# Fitting a minibinder to a Micromonosporaceae sensory transduction regulator

How does a small helical protein grip a surface where greasy side chains, charged groups and exposed backbone lie side by side? It has to cover the nonpolar parts without stranding polar groups away from water. That was the problem posed by our target, a sensory transduction regulator from Micromonosporaceae.

The target sequence, possibly a single domain: MRAEWRTLCAADDMRVRGKRITVSFANERSHDVQVLDEGDSYLLTAVVAEADDLDPGQDAARAAWRRNRHSSLVGFRIDEEGRLIAQAWTPKDGLTPEAFHTLVRTVAREADRYEFWLTGSDDR

The starting binder, 70 residues long: MSEEEKIEELAEKYAKKVKKFFKEEGINLSKKDKKILIEIAVMNQLYRNNPEISYSVRMEIVDKVRKLVL

All structures and binding outcomes here were computed, not measured. Each round made mutations in the current lead, the best binder up to that point.

## 1. K17R and L29Y

Scored against the target, variant K17R/L29Y showed a predicted gain in affinity. In helix 1, arginine kept lysine's hydrogen bond to the backbone of target R69. In the binder's loop, L29 had only grazed target E98 and T102, whereas tyrosine lay against both and hydrogen-bonded to T102. That suggested an explanation, though neither mutation was tested alone. Both were carried forward.

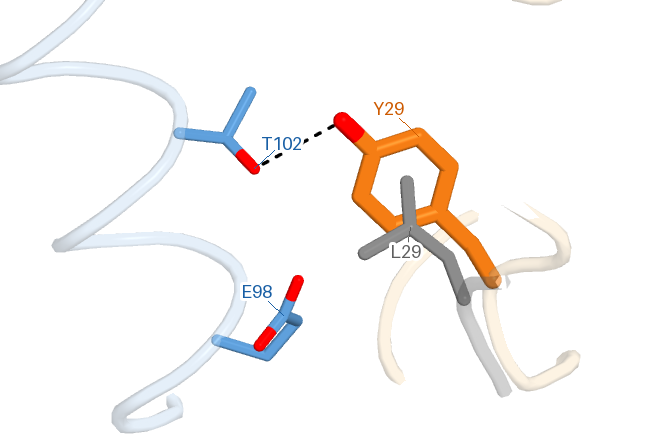
L29Y beside target E98 and T102, with the old side chain gray, the new one orange and target residues blue. The close-ups each come from a single predicted structure, whose polar contacts are dashed; the text counts only contacts that most of the models share.

## 2. Y29F and L37F

Basically, Y29F with L37F pushed predicted binding far downward. Y29 had bonded to target T102, and L37, in helix 2, had rested on target A99 and T102. The variant could not be placed reliably, so there were no new contacts to explain the loss.

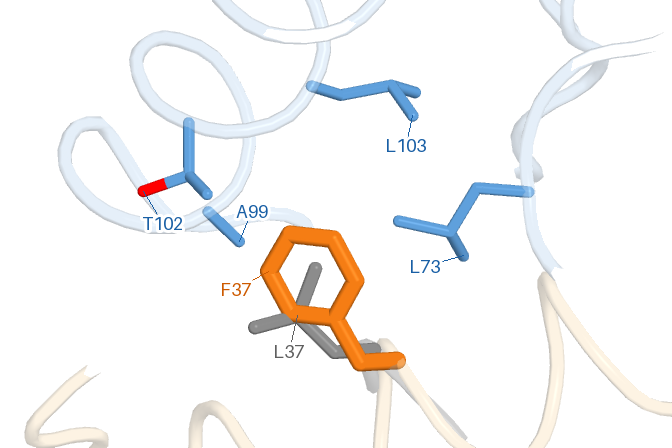
L37F with target L73, A99, T102 and L103.

## 3. L37E and R48Y

Versus the current lead, L37E/R48Y was predicted to bind far worse. In helix 2, R48 had bonded to the backbone of target S71 and V74. Now the binder sat differently, with E37 forming a salt bridge to target R66 and Y48 lying on target D53 and T119. Perhaps leucine's old patch could not accommodate a charge.

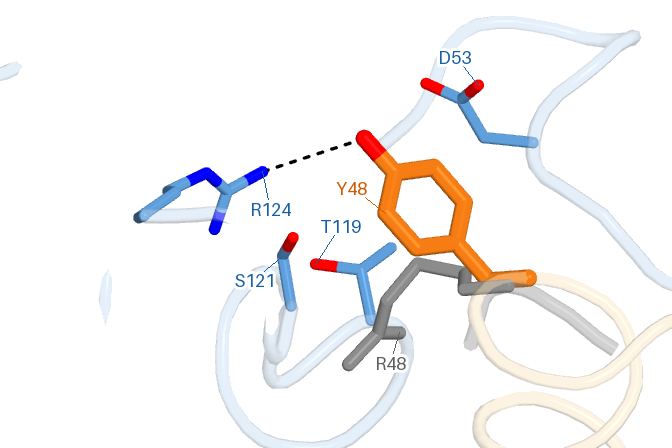
R48Y near target D53 and T119, with the old binder laid onto the new pose.

## 4. I36N and R48Q

Relative to the current lead, I36N and R48Q made the modelled interaction much weaker. Position 36, in helix 2, traded contact with target G94 for L95, A99 and a bond to the T96 backbone. The shorter Q48 lost arginine's backbone bonds and merely skimmed target N68, G75 and F76. Binder Q45 gained a bond to the target's S72 backbone, but the new hydrogen bonds apparently did not compensate.

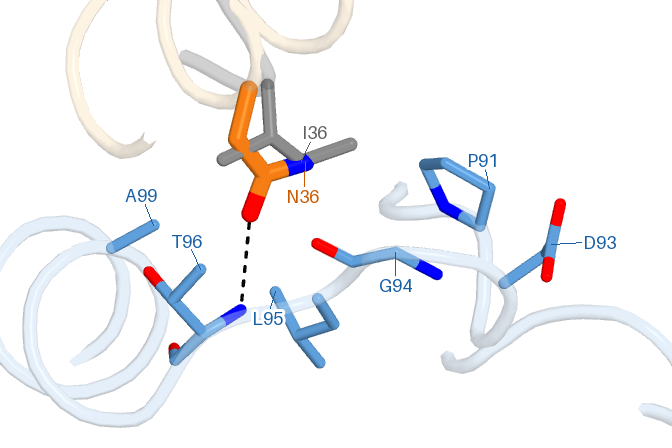
I36N among target G94, L95, T96 and A99.

## 5. I27V and E39D

Variant I27V/E39D showed a loss in computed affinity. At loop position 27, valine brushed target E98 just as isoleucine had. In helix 2, E39 had leaned on target P91, but aspartate, one carbon shorter, found no lasting partner. Binder I36 also shifted, and binder N44 lost target L73 and A88, so the shortening may have unsettled the helix's fit.

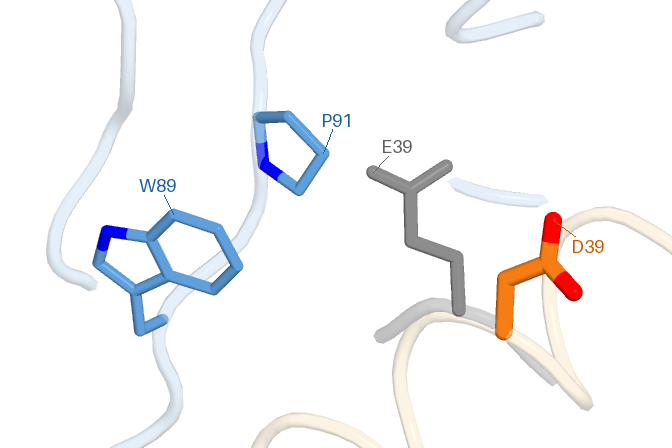
E39D beside target W89 and P91.

## 6. F21Y and E25L

F21Y and E25L drove predicted binding sharply downward. In helix 1, F21 had covered target L73 and T102, while E25 formed a salt bridge with target R109. The variant took another pose, with Y21 bonding to target E110 and L25 lying against target R67, E110 and W117. The added hydroxyl, the missing charge or both may have disfavored the original arrangement.

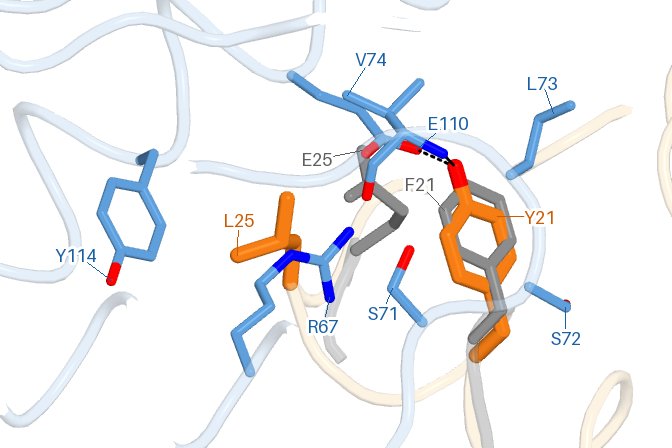
F21Y and E25L near target R67, S71, L73 and E110, with the old binder laid onto the new pose.

## 7. A41L and R48T

Versus the current lead, A41L/R48T was expected to bind worse. In helix 2, leucine kept alanine's contact with target L73 but not with S72. T48 touched target N68, giving up arginine's backbone bonds and its contact with target G75. Threonine was plausibly too short to span that surface.

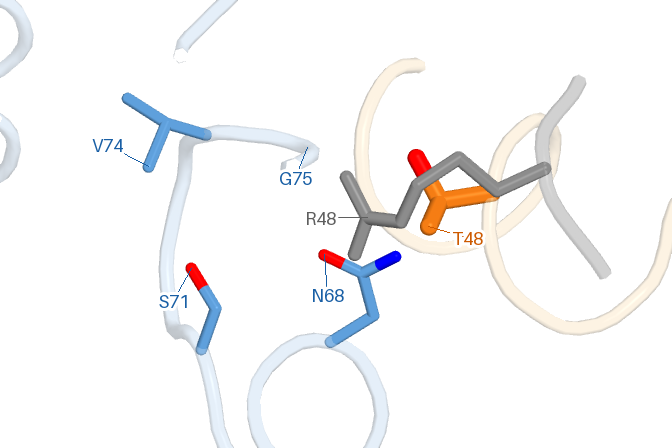
R48T with target N68, S71, V74 and G75.

## 8. R48F and V69I

Relative to the current lead, R48F and V69I made the predicted interaction stronger. Phenylalanine also gave up the backbone bonds, but its ring spread across target N68, G75, R77 and Q87. Nearby, binder Q45 and N49 gained bonds to the backbone of target S72 and N68, respectively, and binder F21 reached that same serine.

Position 69, in helix 3, had no lasting target contact before or after. Broad packing by the ring therefore seemed the likelier cause, although it was not isolated. Both mutations joined the current lead.

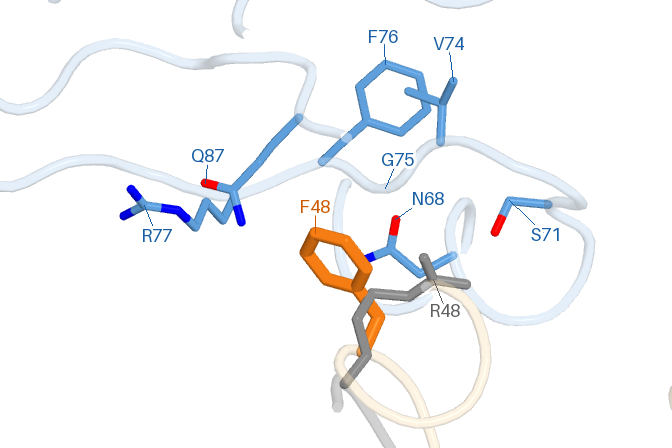
R48F among target N68, G75, R77 and Q87.

## 9. I27K and F48I

Scored against the target, variant I27K/F48I lost predicted affinity. K27 turned a glancing contact with target E98 into a salt bridge, but also approached the like charge of target R105. I48 kept target N68 and G75 while losing R77 and Q87, and binder N49 lost its backbone bond. A branched side chain seemed a poor substitute for a flat ring.

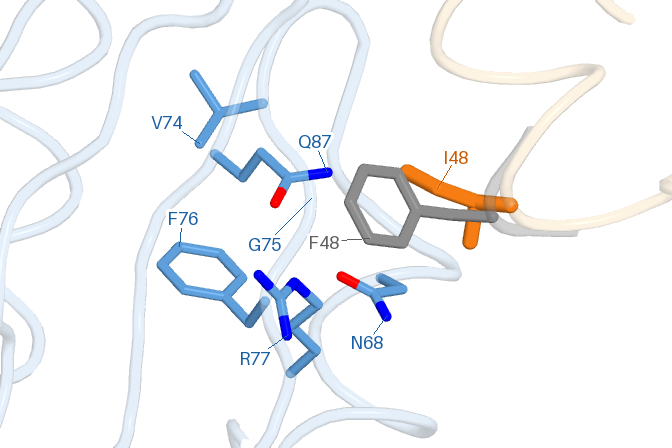
F48I with target N68, G75, R77 and Q87.

## 10. F21H and A41Y

Basically, F21H with A41Y pushed computed binding downward. The smaller, more polar histidine held target L73 but lost S72 and T102. Y41 added contact with target S72, while binder Y29 and N44 lost their packing on target T102 and L73, respectively. Thinner coverage at 21 or crowding at 41 could have been responsible.

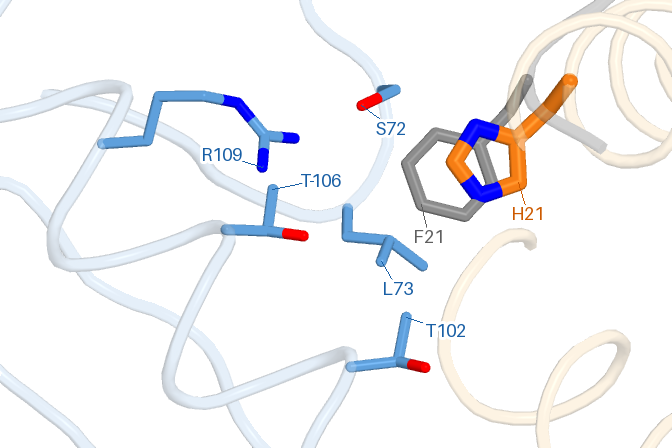
F21H beside target S72, L73 and T102.

## 11. Y29F and K32Y

Versus the current lead, Y29F/K32Y was predicted to bind about equally well, and it was not kept. F29 still lay on target E98 and T102, without the hydrogen bond, and Y32, in helix 2, lost lysine's contact with target T96. Neither interaction looked essential, which cast suspicion on L37F in round 2.

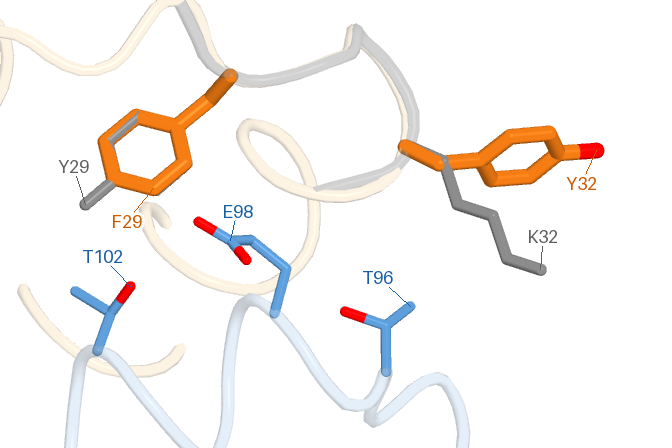
Y29F and K32Y with target T96, E98 and T102.

## 12. I27R and Q45L

I27R and Q45L made the modelled interaction neither clearly stronger nor weaker, so the current lead stayed. Like lysine before it, R27 paired with target E98 close to target R105, where repulsion may have offset attraction. L45 still touched target S72 but could not make glutamine's bond to its backbone.

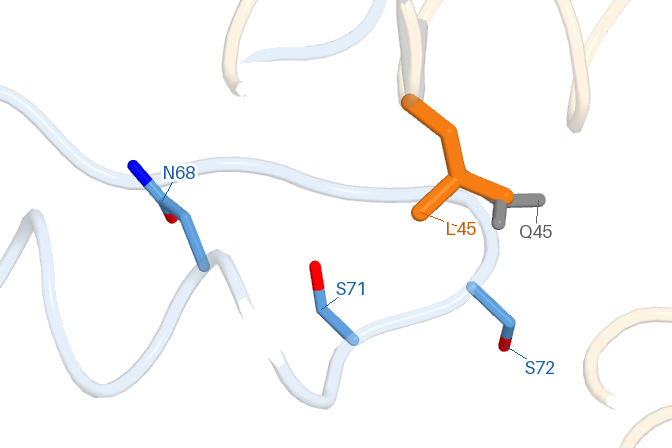
Q45L near target N68, S71 and S72.

## 13. A41R and Y47F

Variant A41R/Y47F showed a drop in predicted affinity. Position 47, in helix 2, hardly reached target Q87 with either ring. R41 kept target L73 and bonded to the S72 backbone, but binder F21 and Y29 lost packing on target S72 and T102, respectively. Once again, a larger residue at 41 appeared to disturb other contacts.

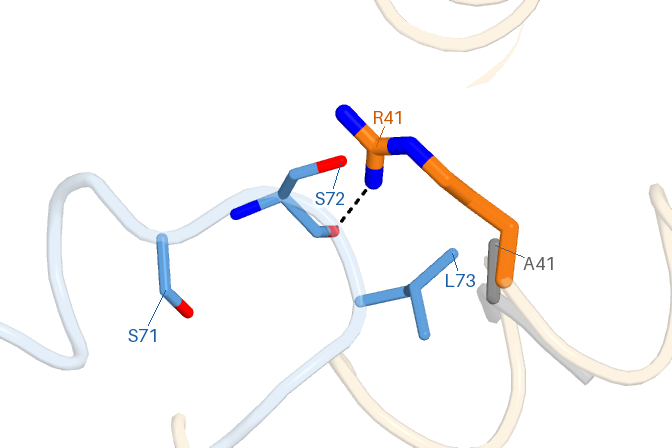
A41R beside target S71, S72 and L73.

## 14. L37F and Q45E

L37F with Q45E sent expected binding steeply downward. F37 added target L73 to leucine's contacts, while E45 lost the bond to target S72. Farther away, binder R17 lost its backbone bond, and binder F21 and Y29 each lost some packing. Both variants containing L37F had now fared very poorly, suggesting that the ring was too bulky here.

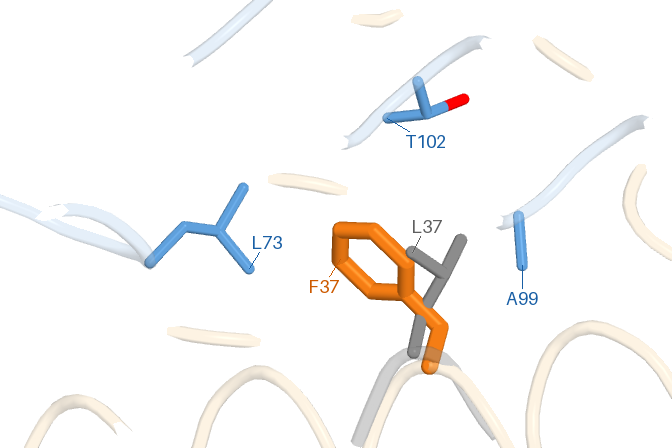
L37F against target L73, A99 and T102.

## 15. N44E and N49D

Versus the current lead, N44E/N49D bound worse in the prediction. In helix 2, N44 had nestled against target L73, A88 and W89 and bonded to the W89 backbone. Glutamate kept L73 but otherwise switched to target V74 and the G75 backbone. D49 lost its hold on target N68. Amides can donate hydrogen bonds and carboxylates cannot, which may have mattered beside this exposed backbone.

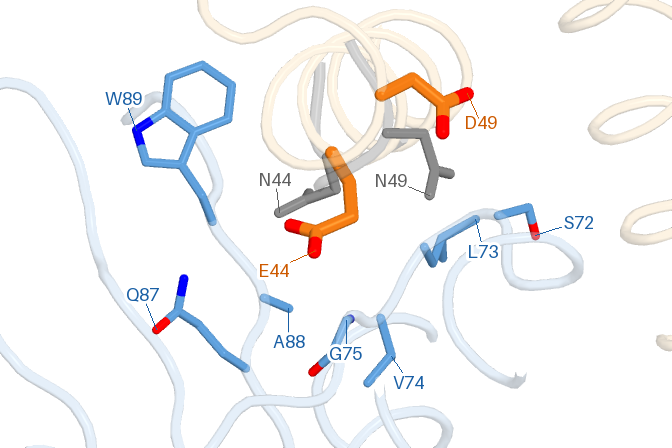
N44E and N49D with target L73, V74, G75, A88 and W89.

## 16. Q45A and Y47R

Relative to the current lead, Q45A and Y47R left the computed interaction about as strong, and neither was adopted. Alanine gave up the bond to target S72, while R47 settled on target W89, where tyrosine had only skimmed Q87. Either both changes were minor or they cancelled out.

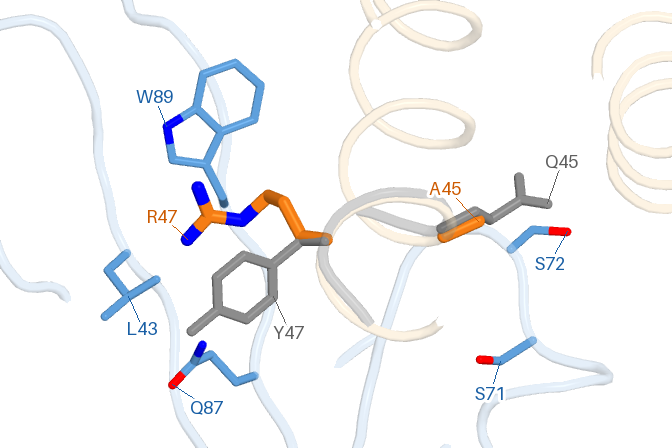
Q45A and Y47R near target S71, S72, Q87 and W89.

## 17. E25S and F48L

Scored against the target, variant E25S/F48L showed a predicted loss in affinity. Serine gave up the salt bridge to target R109. Of the ring's partners, leucine retained only target G75, and binder N49 again lost its backbone bond. Either mutation could have contributed.

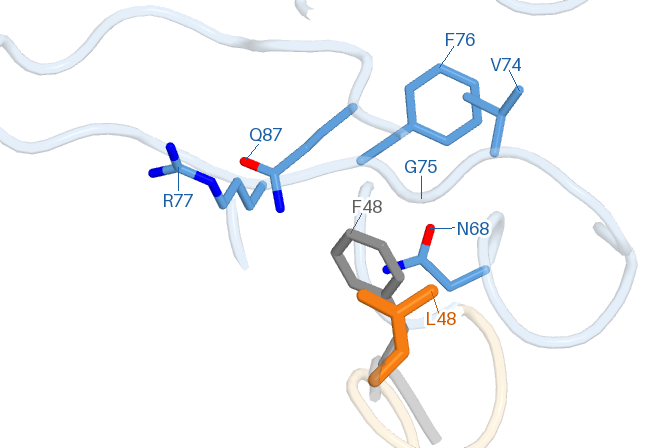
F48L with target N68, G75, R77 and Q87.

## What this target wants from a binder

The best design overall came from round 8 and carried K17R, L29Y, R48F and V69I. It was predicted to bind better than the start, with a confidently modelled interface.

Its sequence: MSEEEKIEELAEKYAKRVKKFFKEEGINYSKKDKKILIEIAVMNQLYFNNPEISYSVRMEIVDKVRKLIL

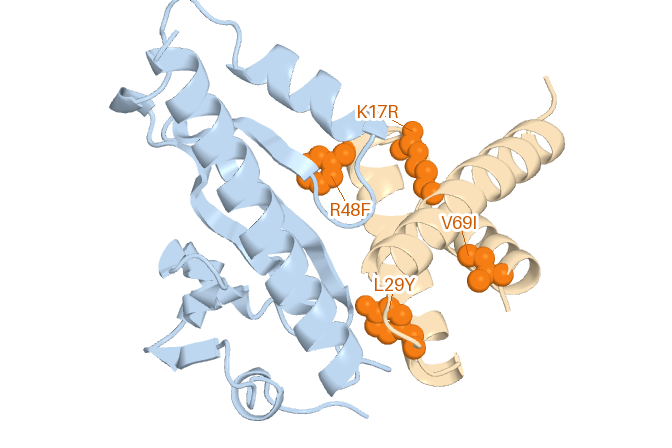
The final complex, with the target pale blue, the binder pale orange and the side chains changed by K17R, L29Y, R48F and V69I as orange spheres.

The predictions favored an interface built on binder helix 2. That meant leucine at 37 against target A99 and T102, a small alanine at 41 against target L73, and phenylalanine at 48 across target N68, G75, R77 and Q87. Neutral amides at 44 and 49 bonded to the target's backbone. Binder I40 and M43 added packing but were never varied.

Outside that helix, the favored design had phenylalanine at 21 over target L73, an acid at 25 facing target R109, and an aromatic ring at 29 over target E98 and T102. The hydroxyl at 29 seemed dispensable, and binder positions 32, 45 and 47 tolerated some change.

The predictions argued against a ring or a charge at 37, bulk at 41, shorter nonaromatic residues at 48, more polar rings at 21, removal of the acid at 25, and acids at 44 and 49. Because mutations always came in pairs, each preference remained an inference. Across the rounds, a new contact was seldom favored when established ones were lost elsewhere along the interface.